Interviewer: The target is the periplasmic component of a mercuric transport protein from a Deltaproteobacteria bacterium: MKTAAFAFALCLSAAAFAGQKTETLKVSGWKCDKCPPKTAAKVKEIKGVETASVDRAKGELTVTYDDSKVKRADLENAVATSGFSVAK

The starting binder is a nanobody, numbered sequentially along its chain: QVQLVESGGGLVQAGGSLRLSCAASGRTFSIFLMGWFRQAPGKERDIVAAISWRTGSTYYADSVKGRFTISRDNAKNTVYLQMNSLKPEDTAVYYCNADTGSIGDDPEGDSWGQGTQVTVSS

Backbone model:
């Protein structure tokens, strides 16, 4: 019987760090009543985004997402393609 | 082209409930977001609630959170607004709206219903 030494590949890396994160983004350009919910709806369509909610009075978009699938840059891009921008 | 027909408005006592319906027809697959707006006499039309057509994500104006619920019935291409704990200040004409999801705001991408009156007596 041969002994099987299993070398485990450690290529699991960043995916092994997957965790749910919540971030609040400041959004510029919401000049209409539907602009905040349209932004949230676009962001929610990103695979790995669990929730997206908005506060128009504060200009805030709050996103909960799986950071192994979604990066902050993906959120910022979705806001940009909705016609708005993430403020710094 | 999306056609919207509202129903379910009426007169109700404060503290009461109403359920509004909005049936969509035509090119309903083009809809990105549906919502309810309301307009009281002498006021501008304000958003009340919205729902994403594809994901079901919801939005509510602060004045109605916890009292109103928006929902969608995919089989009927219908959006509902369940209005609970109604107050006299909820009195308005309620309009259904459909948006095709164009970049930014573009009112020309909107479809509107004719409106349904909701009157809340004290």
């Amino acid at each position: 019987m041969k002994t099987a030494a299993f070398a485990f590949a450690l290529c699991l890396s960043a995916a092994a760090f997957a965790g749910q994160k919540t971030e609040t983004l400041k959004v510029s350009g919401w000049k209409c009543d539907k602009c905040p919910p349209k932004t949230a709806a676009k962001v929610k369509e990103i695979k790995g985004v669990e929730t997206a909610s908005v506060d128009r009075a504060k200009g805030e978009l709050t996103v909960t997402y799986d950071d192994s699938k979604v990066k902050r840059a993906d959120l910022e891009n979705a806001v940009a393609t909705s016609g708005f921008s993430v403020a710094k | 082209q999306v056609q919207l027909v509202e129903s379910g408005g009426g007169l109700v006592q404060a503290g009461g409930s109403l359920r509004l319906s909005c049936a969509a027809s035509g090119r309903t697959f083009s809809i990105f977001l549906m919502g309810w707006f309301r307009q009281a006499p002498g006021k501008e039309r304000d958003i009340v609630a919205a729902i994403s057509w594809r994901t079901g994500s919801t939005y509510y104006a602060d004045s109605v959170k916890g009292r109103f619920t928006i929902s969608r019935d995919n089989a009927k291409n219908t959006v509902y607004l369940q209005m609970n704990s109604l107050k006299p200040e909820d009195t308005a004409v309620y309009y259904c709206n459909a948006d095709t999801g164009s970049i930014g705001d573009d009112p020309e991408g909107d479809s509107w219903g004719q409106g349904t009156q909701v009157t809340v007596s004290s």

Where do they meet?

Designer: Mainly along a lysine-rich target helix running from Lys34 to Glu45, with nearby Cys32, Asp33, Val54 and Ser82. All structures and outcomes here are computed: plausible predictions, unconfirmed by experiment. Each variant is compared with the best design so far, called the reference.

Interviewer: What happens with Leu33Gln in CDR1 and Asp99Gln in CDR3?

Designer: The pair is expected to reduce affinity sharply. In the reference, Leu33 only grazes the helix, while Asp99 forms salt bridges with target Lys34 and Lys38. The variant has no reliable pose. Losing the charge is a plausible cause, but the two changes cannot be separated.

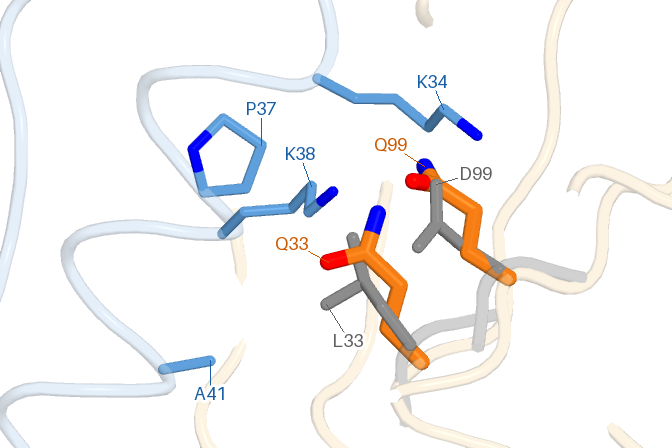
Leu33Gln and Asp99Gln overlaid on the reference pose near target Lys34 and Lys38, with old side chains gray, new ones orange and target residues blue. The close-ups each come from a single predicted structure, whose polar contacts are dashed; the description keeps to bonds found in a majority of the models.

Interviewer: And Ser57Met, in CDR2?

Designer: It is predicted to bind more tightly. Serine hardly reaches target Lys44, whereas methionine lies against Ala40, Ala41 and Lys44. A longer, nonpolar side chain probably suits the surface formed by two alanines and a lysine's hydrocarbon stem. This variant becomes the reference.

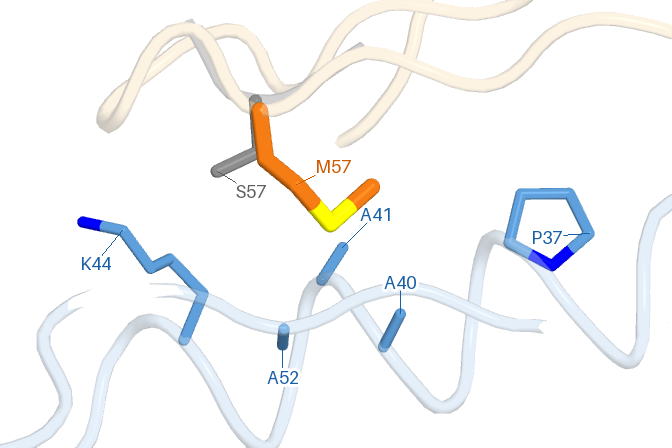
Ser57Met beside target Ala40, Ala41 and Lys44.

Interviewer: What about Asp99Tyr with Ile103Thr, both in CDR3?

Designer: Together they are expected to hurt. Tyrosine still touches target Lys38 but gives up both salt bridges, while position 103 remains marginal near target Thr81. Binder Ser102 and Asp105 also lose contacts. I suspect the missing charge, though neither change is isolated.

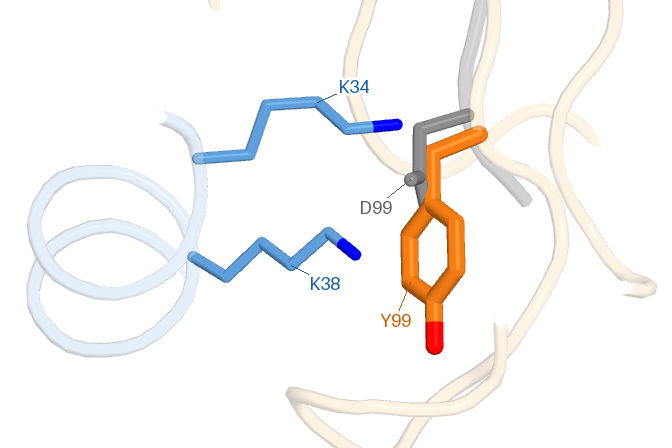
Asp99Tyr with target Lys34 and Lys38.

Interviewer: How does Phe32His fare in CDR1?

Designer: It is predicted to be deleterious. Phenylalanine rests against target Ala41 and Lys42, while histidine only skims the helix. The smaller, more polar ring seems to cover this patch less well.

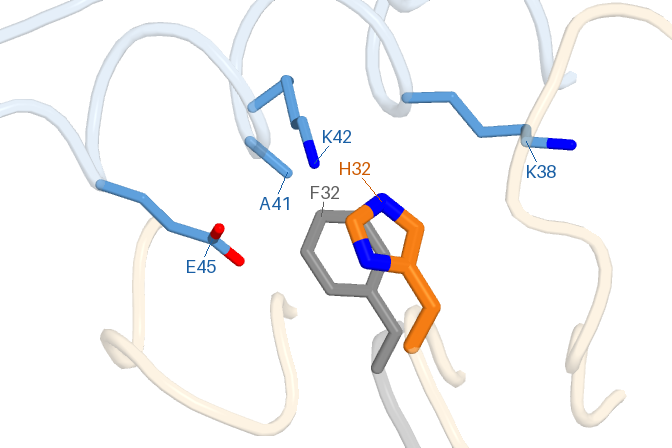
Phe32His near target Lys38, Ala41, Lys42 and Glu45.

Interviewer: Suppose Leu33Phe is combined with Gly101Asp in CDR3?

Designer: That variant is predicted to bind more weakly. Position 33 extends its contact from target Lys38 to Lys34 and Pro37, and the backbone hydrogen bond at 101 moves from target Lys42 to Lys38. However, binder Phe32, Asp99 and Ser102 each lose a contact. Either change may be unsettling its neighbours.

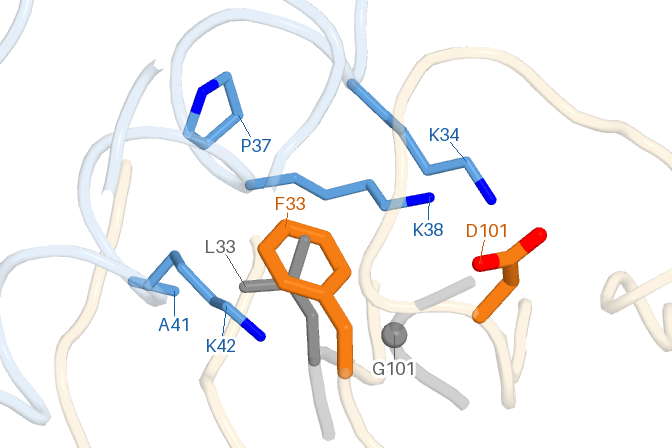
Leu33Phe and Gly101Asp by target Lys34, Pro37, Lys38 and Lys42.

Interviewer: What of Thr55Leu in CDR2 with Asp105Val in CDR3?

Designer: I expect them to reduce affinity. Leucine meets target Lys44 and Glu45 just as threonine does, but valine lacks aspartate's steady contact with target Cys32. That is the visible loss, although the leucine could also contribute.

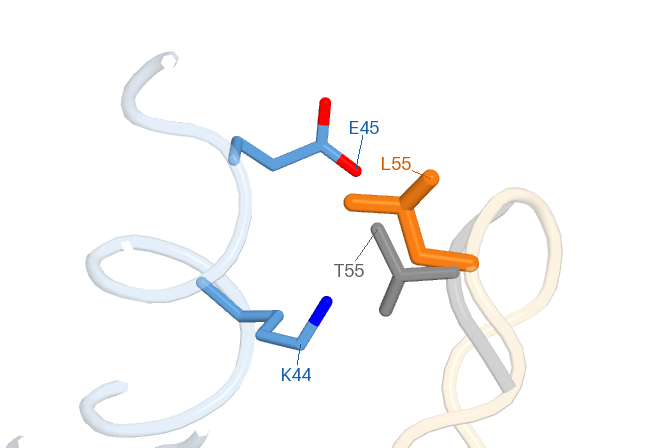
Thr55Leu beside target Lys44 and Glu45.

Interviewer: And Tyr59Phe, at the edge of CDR2?

Designer: Removing the hydroxyl is expected to hurt. Both rings sit against target Pro37 and Val54, so the contacts do not explain the difference.

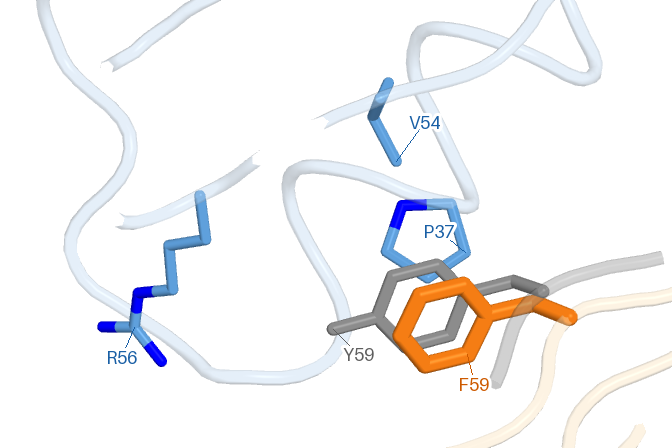
Tyr59Phe with target Pro37, Val54 and Arg56.

Interviewer: What does Asp99Tyr do alongside Asp110Gln, also in CDR3?

Designer: The combination is predicted to be strongly deleterious. The reference bridges target Lys34 with both aspartates, and Lys38 with Asp99. Without them, no dependable pose emerges. The earlier Tyr99 variant retains Asp110 and holds its pose, which suggests that Asp110 offers some backup.

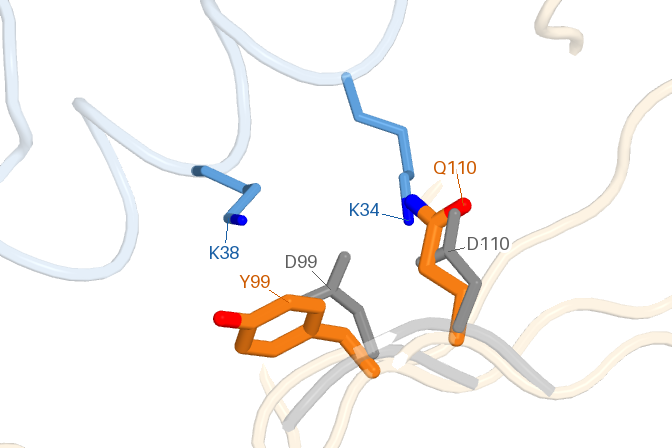
Asp99Tyr and Asp110Gln overlaid on the reference pose near target Lys34 and Lys38.

Interviewer: How about Ser102Asp in CDR3?

Designer: This change is expected to enhance affinity. A backbone hydrogen bond to target Lys38 gives way to a salt bridge with target Lys42, so the gain probably comes from pairing another positive charge. Binder Phe32 and Leu33 also add contacts with the helix. Asp102 joins Met57 in the reference.

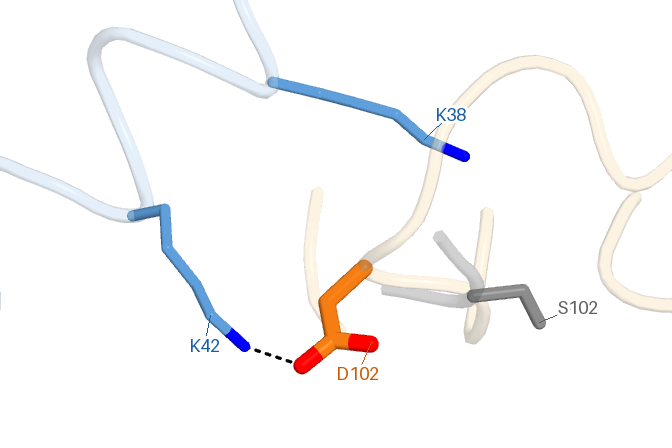
Ser102Asp near target Lys38 and Lys42.

Interviewer: And on either side of it, Gly101Ser with Ile103Met?

Designer: The pair is predicted to be beneficial. Position 101 keeps its backbone hydrogen bond to target Lys38. Where isoleucine only brushes the target, Met103 nestles against Ser82 and makes a backbone hydrogen bond to Lys38. Binder Asp102 also settles against target Lys42, though Leu33 loses target Pro37. Flexible methionine may fit better than branched isoleucine, but the credit belongs to the pair. Both carry forward.

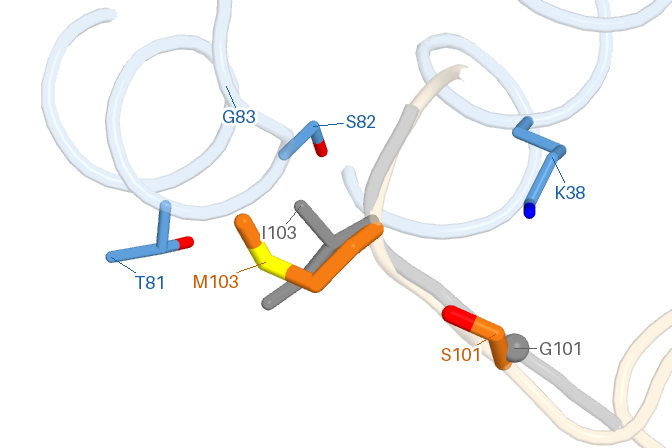
Gly101Ser and Ile103Met with target Lys38, Thr81, Ser82 and Gly83.

Interviewer: In the same loop, what about Asp102Leu with Gly104Ser?

Designer: Weaker binding is predicted. Leucine cannot keep the salt bridge to target Lys42. Ser104 reaches target Phe84 but loses glycine's backbone hydrogen bonds to Lys38 and Ser82, perhaps because the loop needs a shape that glycine adopts easily. Binder Met103 also leaves target Ser82, and framework Ile47 loses its hydrogen bond to target Asp33. Either change could be responsible.

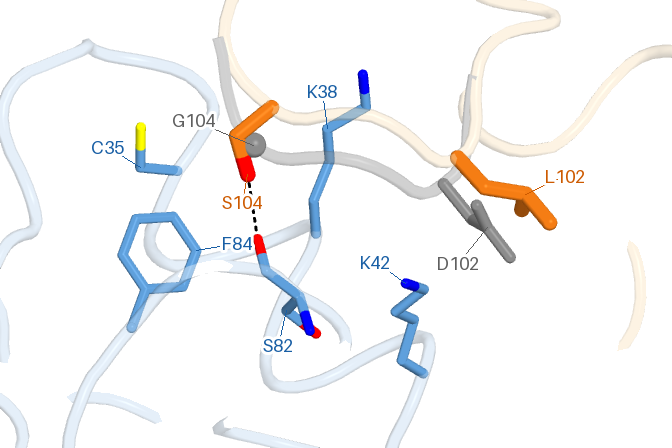
Asp102Leu and Gly104Ser near target Lys38, Lys42, Ser82 and Phe84.

Interviewer: What is the outlook for Asp99Arg?

Designer: It is expected to hurt severely. Arginine replaces the acid bridging target Lys34 and Lys38, and the model finds no convincing pose. Repulsion from the lysines is likely, perhaps with crowding. This single change supports the idea that the other variants at 99 also suffer from losing the acid.

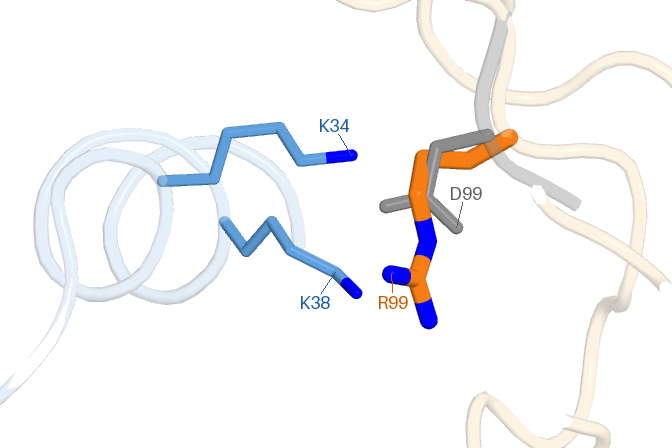
Asp99Arg overlaid on the reference pose beside target Lys34 and Lys38.

Interviewer: And Tyr59Ser?

Designer: That is expected to reduce affinity. Serine scarcely reaches target Pro37 and Val54, and a new contact from binder Ala50 to Pro37 does not compensate. Since phenylalanine also falls short, both the ring and its hydroxyl may matter.

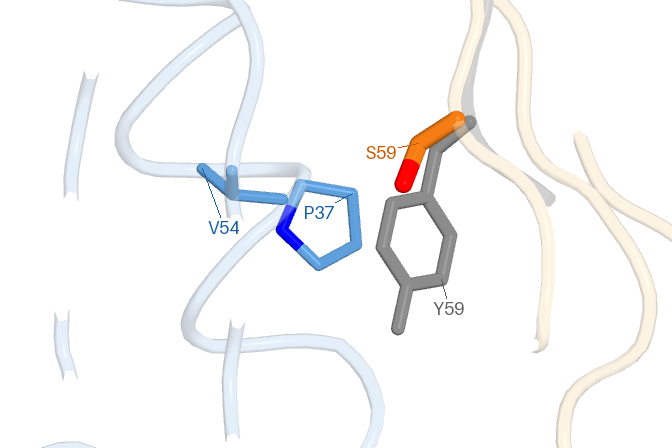
Tyr59Ser with target Pro37 and Val54.

Interviewer: Where does Asp105Tyr come out?

Designer: It is predicted to be neutral, so the reference stands. Tyrosine touches target Cys32 as aspartate does, although binder Met103 loses target Ser82. Taken with the valine variant, this hints that contact matters more than charge here.

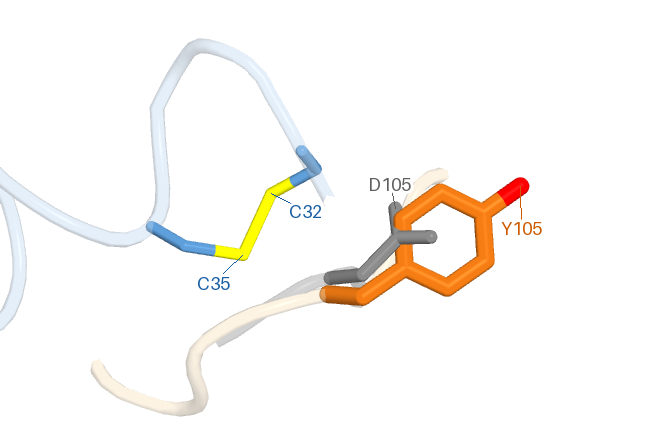
Asp105Tyr near target Cys32 and Cys35.

Interviewer: What about Thr100Arg in CDR3?

Designer: Predicted affinity is essentially unchanged, and threonine stays. Neither residue makes steady contact with the target, which may be why a positive charge is tolerated right next to binder Asp99.

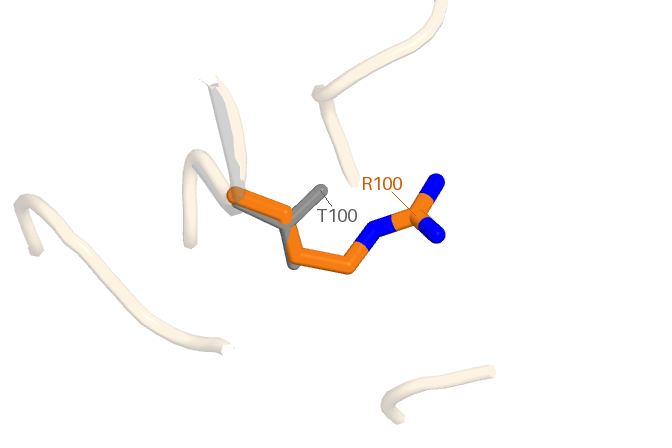
Thr100Arg, with no target residue close enough to draw.

Interviewer: And Asp110Asn?

Designer: It is expected neither to help nor to hurt, so aspartate is kept. The salt bridge to target Lys34 becomes a hydrogen bond, and binder Met57 and Asp99 pick up contacts. With Asp99 still supplying a charge, a neutral polar partner appears sufficient.

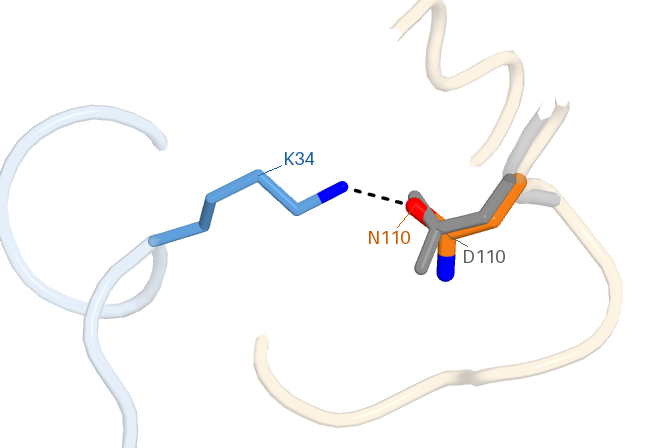
Asp110Asn beside target Lys34.

Interviewer: Which design is best overall?

Designer: The one carrying Ser57Met, Gly101Ser, Ser102Asp and Ile103Met. It has a confidently modelled interface and is predicted to bind much more tightly than the starting nanobody.

Its sequence is: QVQLVESGGGLVQAGGSLRLSCAASGRTFSIFLMGWFRQAPGKERDIVAAISWRTGMTYYADSVKGRFTISRDNAKNTVYLQMNSLKPEDTAVYYCNADTSDMGDDPEGDSWGQGTQVTVSS

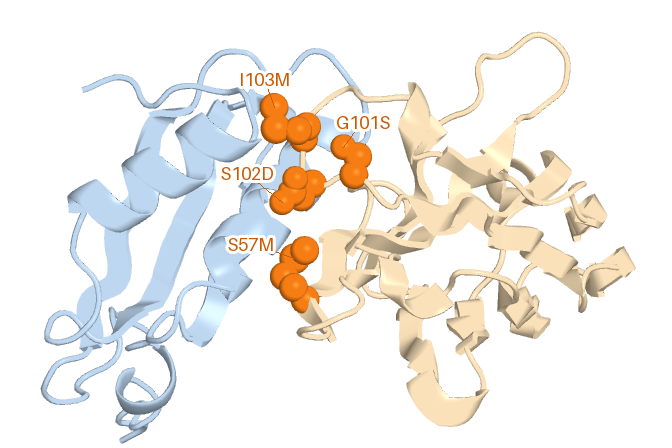
The final complex, with the target pale blue, the binder pale orange and the side chains that differ from the start as orange spheres.

Interviewer: So what does this target want from a binder?

Designer: The predictions favor acids placed to meet its lysines: binder Asp99 for target Lys34 and Lys38, and Asp102 for Lys42. Position 110 supports Lys34 with either aspartate or asparagine. Placement seems to matter more than overall charge, since arginine is tolerated at 100.

They also favor sizeable side chains covering the helix's nonpolar surface: binder Phe32 against target Ala41 and Lys42, Met57 against Ala40, Ala41 and Lys44, and Tyr59 against Pro37 and Val54. In CDR3, binder Ser101, Met103 and Gly104 offer backbone hydrogen bonds to target Lys38, the last two also meet Ser82, and aspartate or tyrosine at 105 reaches Cys32.

They argue against smaller side chains at binder positions 32 and 59, against disturbing the loop from 102 to 104, and above all against removing or reversing the charge at 99.